The target is Immunity protein 50 from Actinokineospora, or possibly one domain of it: MSTTQITAAEAAALLSARALPETRIHPSARNTQDHTFTFMGAFRIEATISTDDGVSALITAYAVGVRLFQYTVDQANPTMRAAGSIAGFKLAMEADLVSDPSRLVFEGEGCVPIEGCQQLHHVLPVD

The starting design is a 72-residue minibinder: QSLEELLEEFRKKPFSSREEYIELFLEILKEQGVSEEEYEEVKSEAENISDEDLELIKKYVIRYVEKWLKNQ

Predicted starting complex, target first:
């Protein structure tokens, strides 16, 4: 067990998560889309996109079944980033909600033990 | 059961059960020197791992075995 202080980036991520209304994090809205993609054969990224009241997305990243981080982007906070690691699997990922057309743009870097590191770029359209 | 024993078993007959893959994955993590805390976290998450994440573990394990075979 650790009494470790969190980093400024970790604190910012936690404050952002607490600032969001619970209904926007888990919308029961009629216009929700669930997306998933994988990266480097080790990372799985989930995006739950809501379009009921402007565009928002809850983004969760996993490494081999372990949740690394979670954050939300929306029109008020269209760029979020986080990084996490477990057992030598490392992912840093920024998500940008951009317009015209509405889409989520993911940029980052992932590292897998024995495989090394690769740059991540992925785009999800928002309908 | 040691990592080398599991690797030899896998080489002779590739694993088909999720328990076997998870056991080998965990032994690979031990060999890589992961902390006790990280090892226990991965082990705990593996108990309820989704089918999609299990497939990622299987792919990683297979890649590890392939590299091990090339170095024999």
């Amino acid at each position: 067990m650790s009494t470790t202080q969190i980093t400024a980036a970790e604190a910012a991520a936690l404050l952002s998560a607490r600032a969001l209304p619970e209904t926007r994090i888990h919308p029961s809205a009629r216009n929700t889309q669930d997306h998933t993609f994988t990266f480097m054969g080790a990372f799985r990224i989930e995006a739950t996109i809501s379009t009921d009241d402007g565009v928002s997305a809850l983004i969760t990243a996993y490494a081999v079944g372990v949740r690394l981080f979670q954050y939300t982007v929306d029109q008020a906070n269209p760029t979020m980033r986080a990084a996490g690691s477990i057992a030598g699997f490392k992912l840093a990922m920024e998500a940008d909600l951009v317009s015209d057309p509405s889409r989520l743009v993911f940029e980052g870097e992932g590292c897998v033990p024995i495989e090394g590191c690769q740059q991540l770029h992925h785009v999800l359209p928002v309908d | 059961q040691s990592l080398e024993e599991l690797l030899e078993e896998f080489r002779k007959k590739p694993f088909s059960s999720r328990e076997e893959y998870i056991e080998l994955f965990l032994e690979i993590l031990k060999e890589q020197g992961v902390s006790e805390e990280e090892y226990e976290e991965v082990k705990s998450e593996a108990e309820n791992i989704s089918d999609e994440d299990l497939e990622l573990i299987k792919k990683y394990v297979i890649r590890y075995v392939e590299k091990w075979l090339k170095n024999q």

The site is a largely hydrophobic patch of target strands and loops, including Val64, Val66, Ile86, Phe89, Pro113 and Ile114, with charges at Arg44 and Glu115. The binder covers it with helices 2, 3 and 4. All structures and outcomes here are computed, not measured.

The first step makes D53E and Y60M in helix 4. Asp53 forms a salt bridge with target Arg44, while Tyr60 lies against target Phe89, Val112, Pro113 and Ile114. For this binder, the pair is predicted to hinder binding severely. The binder shifts, Glu53 trades the salt bridge for target Ala42 and Val64, and Met60 keeps only target Phe89 and Pro113. Weakening both anchors together probably unsettles the helix.

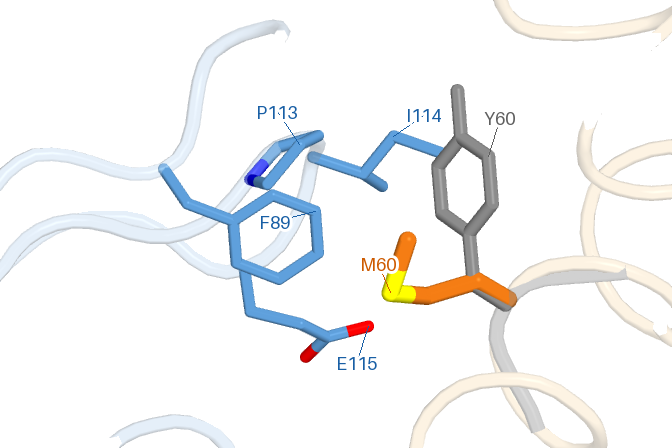
Y60M near target Phe89 and Pro113, with the parent overlaid on the new pose (old side chain gray, new orange, target blue). These views use one predicted model apiece and draw its polar contacts as dashes; a bond that most other predictions lack is treated as absent in the text.

Next, D53E is paired with E45N in helix 3. Glu45 rests on target Val66, and Asp53 meets target Arg44 and Gly65. Introduced into the parent, these mutations produce a large predicted loss in binding. Asn45 keeps its partner, but Glu53 touches only target Ala42, so the missing salt bridge is a likely cost.

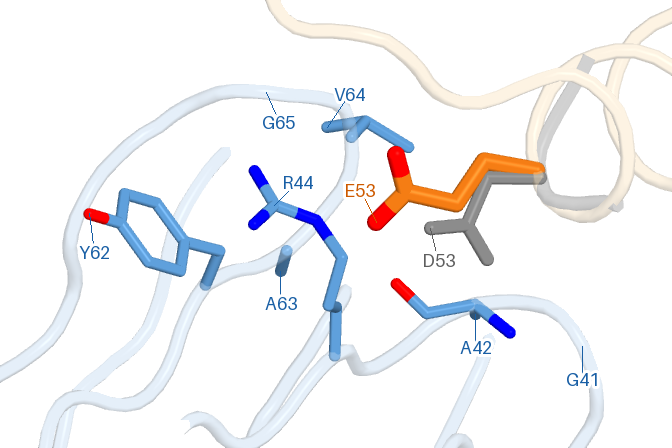
D53E near target Ala42, Arg44 and Gly65, with the parent overlaid on the new pose.

V42A, D53R and L56F follow. Val42 contacts target Ile86, Asp53 pairs with target Arg44, and Leu56 covers target Thr38, Gly41 and Ala42. After these mutations, the binder is expected to show much lower affinity than the parent. It docks differently. Phe56 reaches target Phe89 and Val112, but Ala42 makes little contact and Arg53 sits near target Arg44, suggesting lost packing and charge repulsion.

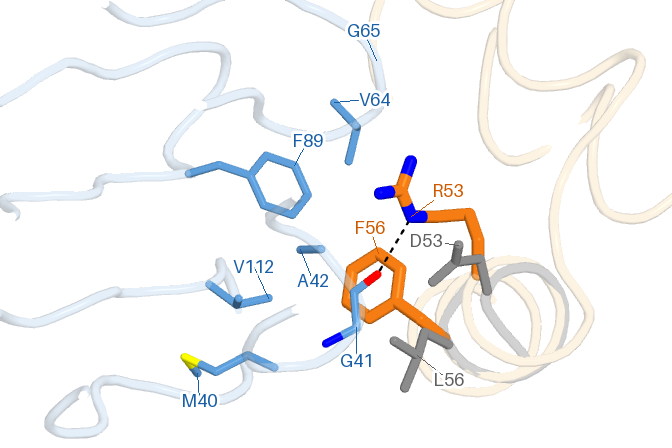
L56F and D53R near target Gly41, Ala42 and Phe89, with the parent overlaid on the new pose.

The next step combines E45Q, S50T and Y64F. Glu45 touches target Val66, Ser50 grazes target Arg44, and Tyr64 leans on target Ile114. With these in place, modelled binding is far weaker than the parent's. Each new residue keeps its partner, while target Ile114 exchanges packing against binder Tyr60 for Lys67. Such small changes don't explain the drop.

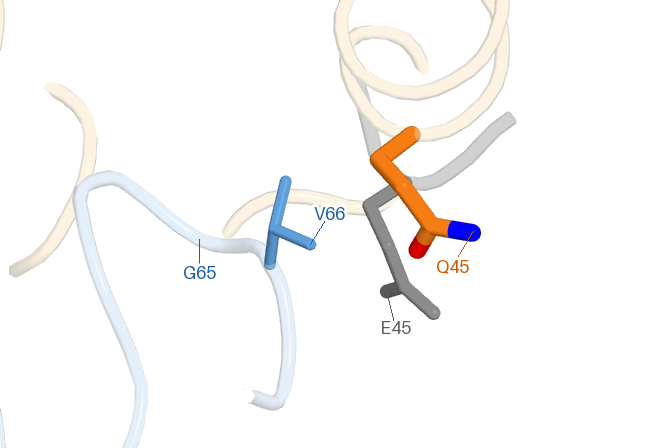
E45Q beside target Gly65 and Val66.

Then come Q32V, Y60V and R63K. Gln32 skims target Pro113 and Ile114, Tyr60 lies against the same loop, and Arg63 forms a salt bridge with target Glu115. The prediction is greatly weakened binding relative to the parent. No reliable complex emerges, so there are no contacts to read, though valine may be too short to replace the ring.

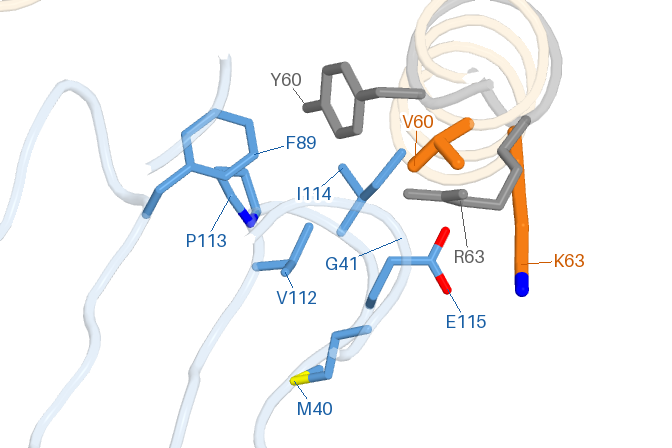
Y60V and R63K superposed on the parent's pose, near target Phe89, Pro113 and Glu115.

E52Y and Y60W both alter helix 4, where Glu52 rests against target Arg44 and Tyr60 spans target Phe89 and the Pro113 loop. Predicted binding strength seems about level with the parent, which is retained. Tyr52 adds target Thr36 and Thr38, while Trp60 keeps most of the old packing and hydrogen-bonds to the backbone of target Pro113. Another aromatic apparently fits at 60.

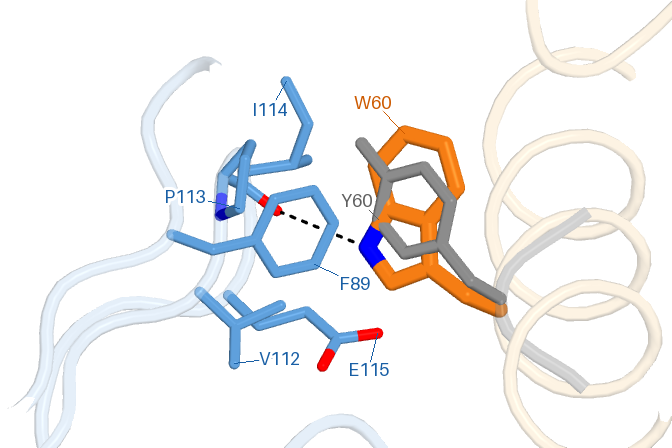
Y60W among target Phe89, Val112 and Pro113.

Now E38R and Y60E are tried. Glu38, in helix 3, contacts target Ile86 and hydrogen-bonds to the backbone of target Ala87; Tyr60 covers the patch around target Pro113. Together they are predicted to hinder binding badly, and the binder cannot be placed with confidence. Arginine probably forfeits the hydrogen bond, and glutamate would put charge on a nonpolar surface.

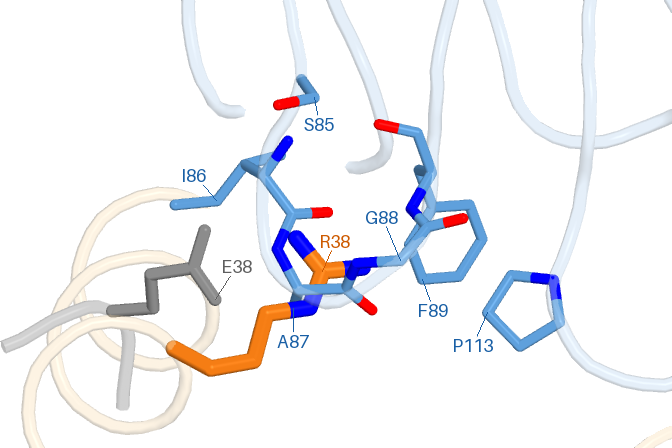
E38R superposed on the parent's pose, near target Ile86 and Ala87.

The following step joins D53E and L56F, replacing the aspartate paired with target Arg44 and the leucine over target Thr38, Gly41 and Ala42. In the parent, they produce a large computed gain in binding, and this variant becomes the new parent. Phe56 extends from target Gly41 and Ala42 to Val64, Phe89 and Val112. Glu53 holds the salt bridge and hydrogen-bonds to the target backbone at Val64 and Gly65, while binder Asn48 gains hydrogen bonds to target Arg44 and Gly65. The ring plausibly fills a hydrophobic hollow while the glutamate secures its rim. Both mutations appeared earlier in losing combinations, so their value seems to depend on context.

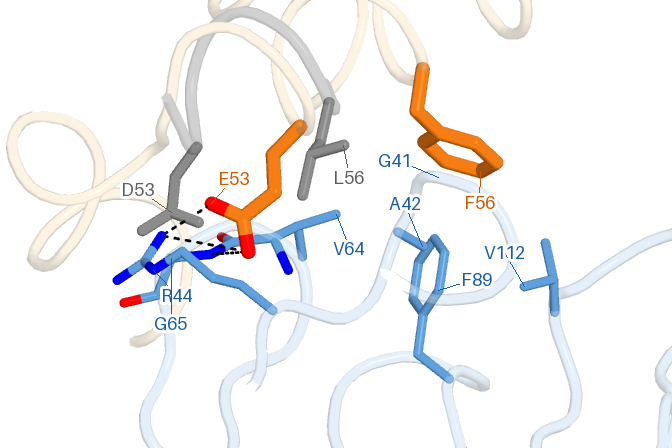
L56F and D53E among target Arg44, Val64, Gly65 and Phe89.

On this background come E52V and Y60M. Glu52 now touches target Thr38, and Tyr60 target Pro113. After the mutations, the binder is expected to lose affinity relative to the parent. Both contacts survive, but binder Asn48 loses its hydrogen bonds to target Arg44 and Gly65, so the cost may be indirect.

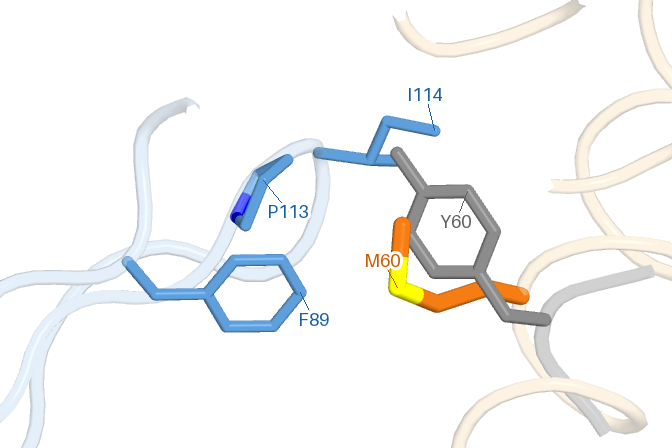
Y60M beside target Phe89, Pro113 and Ile114.

E45S and I49M change Glu45, on target Val66, and the loop residue Ile49, on target Val64. With both in place, predicted binding is weaker than the parent's. Those contacts persist and Ser45 adds target Gly65, but the side chain of binder Asn48 loses its hydrogen bond to target Arg44, which may outweigh the extra packing.

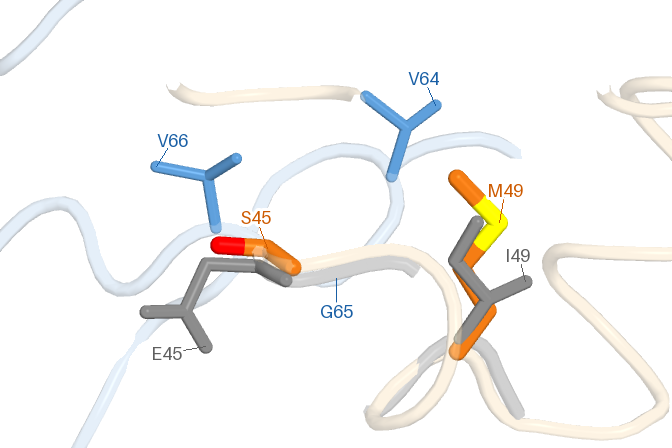
E45S and I49M along target Val64, Gly65 and Val66.

F25N and I49V are next. Phe25 reaches from helix 2 to target Val64 and Phe89, and Ile49 meets that same valine. Binding is predicted to be sharply weakened, with no dependable docking. Swapping a large ring for a small amide probably removes hydrophobic support, though the shorter side chain at 49 could contribute.

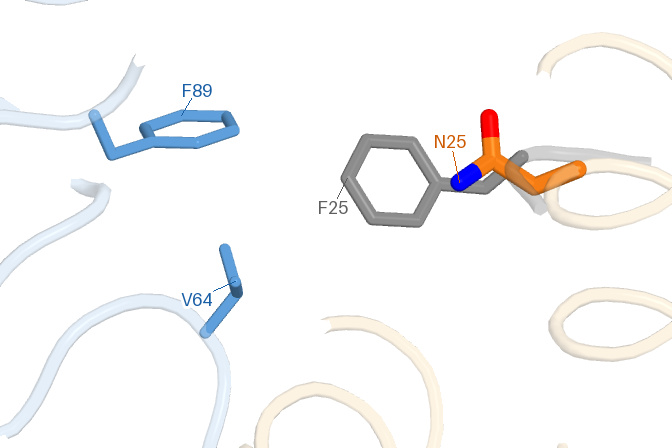
F25N superposed on the parent's pose, near target Val64 and Phe89.

Another step makes Q32I, F56I and R63P. Gln32 brushes target Ile114, Phe56 occupies the hollow beside target Phe89, and Arg63 pairs with target Glu115. Computed binding strength seems far lower than the parent's, and the binder's placement is uncertain. Isoleucine likely underfills the hollow, while proline cannot form the salt bridge and may distort helix 4.

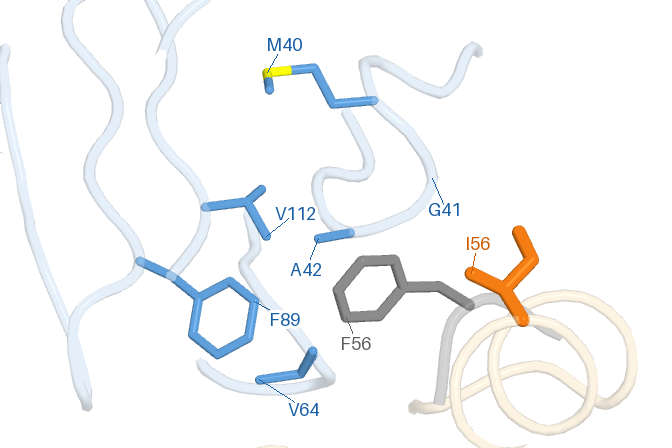
F56I superposed on the parent's pose, near target Val64, Phe89 and Val112.

V34A, E45N and E52V alter residues touching target Ala87, Val66 and Thr38, respectively. For this binder, the combination is predicted to help binding, and it becomes the parent. Each position keeps its partner. Binder Leu29 gains target Phe89 and binder Ile57 gains target Val64, although some packing against target Arg44 goes. Smaller side chains may let the helices settle onto the hydrophobic patch, but E45N and E52V also featured in losses, and no mutation can be credited alone.

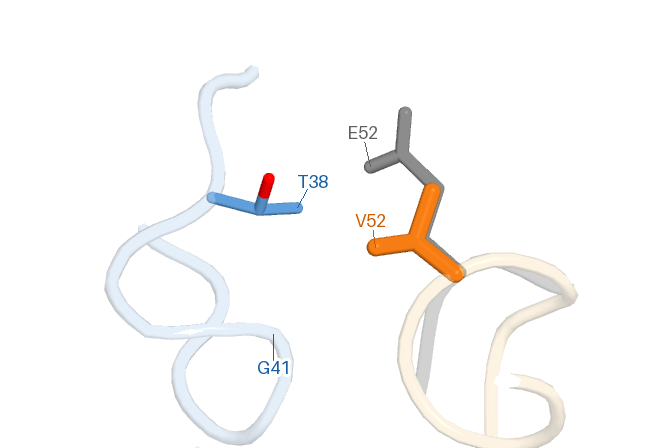
E52V beside target Thr38 and Gly41.

V52L and R63Y then replace the valine on target Thr38 and the arginine paired with target Glu115. Introduced into the new parent, they produce a predicted loss in binding. Leu52 keeps its contact, while Tyr63 lies against target Ile114. The added packing apparently fails to repay the lost salt bridge.

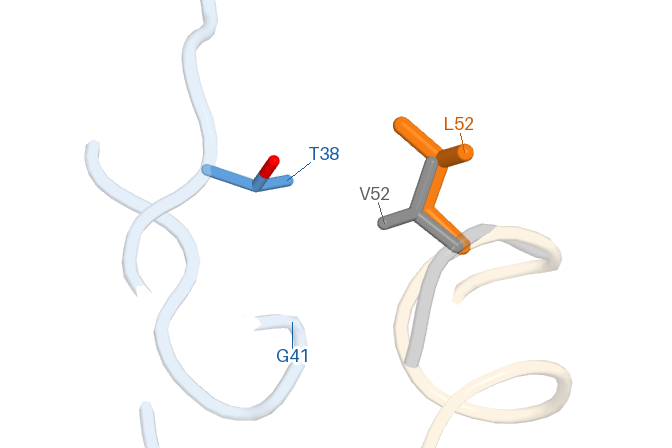
V52L beside target Thr38 and Gly41.

N48E, F56R and R63Y come together. Asn48 hydrogen-bonds to target Arg44 and Gly65, Phe56 fills the hollow, and Arg63 engages target Glu115. After these mutations, expected affinity falls far below the parent's, and no convincing complex forms. Burying arginine among nonpolar residues is a likely problem, perhaps compounded by disrupted polar contacts at 48 and 63.

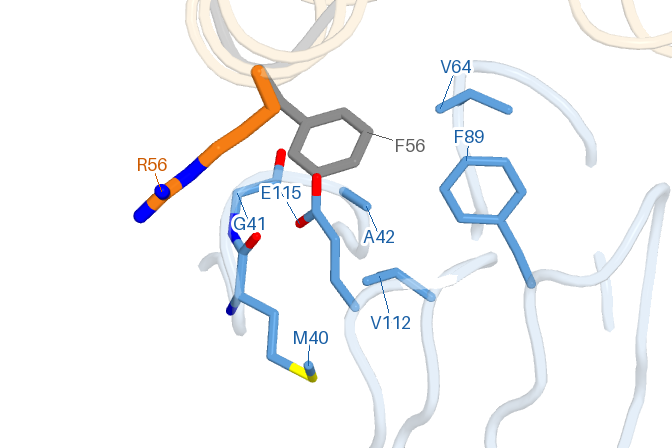
F56R superposed on the parent's pose, near target Val64, Phe89 and Val112.

E41R and V42P change neighbours in helix 3 that both contact target Val66 and Ile86. With them in place, modelled binding is much weaker than the parent's, and the binding geometry is unresolved. Proline probably disturbs the helix, though its effect cannot be separated from the charge reversal.

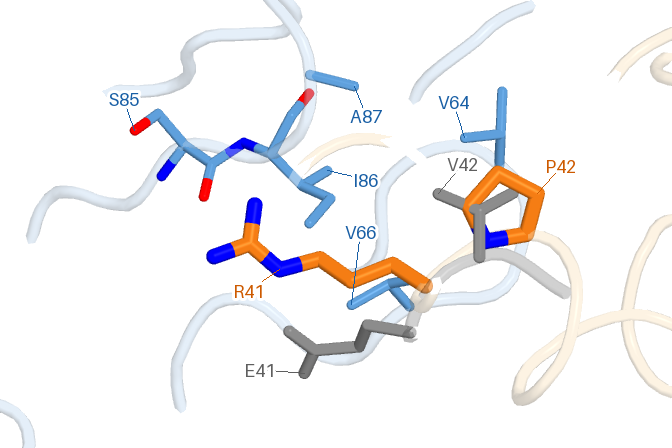
V42P and E41R superposed on the parent's pose, near target Val66 and Ile86.

The best design carries V34A, E45N, E52V, D53E and L56F, and is predicted to bind far better than the start, with a confidently modelled interface: QSLEELLEEFRKKPFSSREEYIELFLEILKEQGASEEEYEEVKSNAENISDVELEFIKKYVIRYVEKWLKNQ

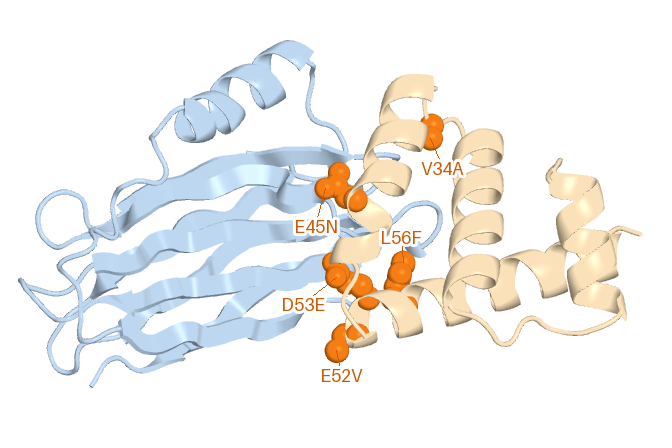
The whole final complex, with the target pale blue, the binder pale orange and the mutated side chains as orange spheres.

For this target, the predictions favor a hydrophobic centre edged with specific polar contacts. Binder Phe56 and Phe25 cover target Val64 and Phe89, supported by Leu29, Ile49 and Ile57, and an aromatic at 60 suits the target's Pro113 loop. Alongside Phe56, they favor Glu53 and Asn48 to engage target Arg44 and the backbone around target Gly65. Arginine at 63 complements target Glu115, while an intact helix 3 presents Glu38, Glu41 and Val42 to the surface formed by target Val66, Ile86 and Ala87. Compact residues at 34, 45 and 52 are favored as a set.

The predictions disfavor variants with charge at 56 or 60, positive charge at 53, nonaromatic replacements for the rings at 25, 56 and 60, or proline in a contacting helix. Because every step changes several residues, these preferences are best read as applying to combinations.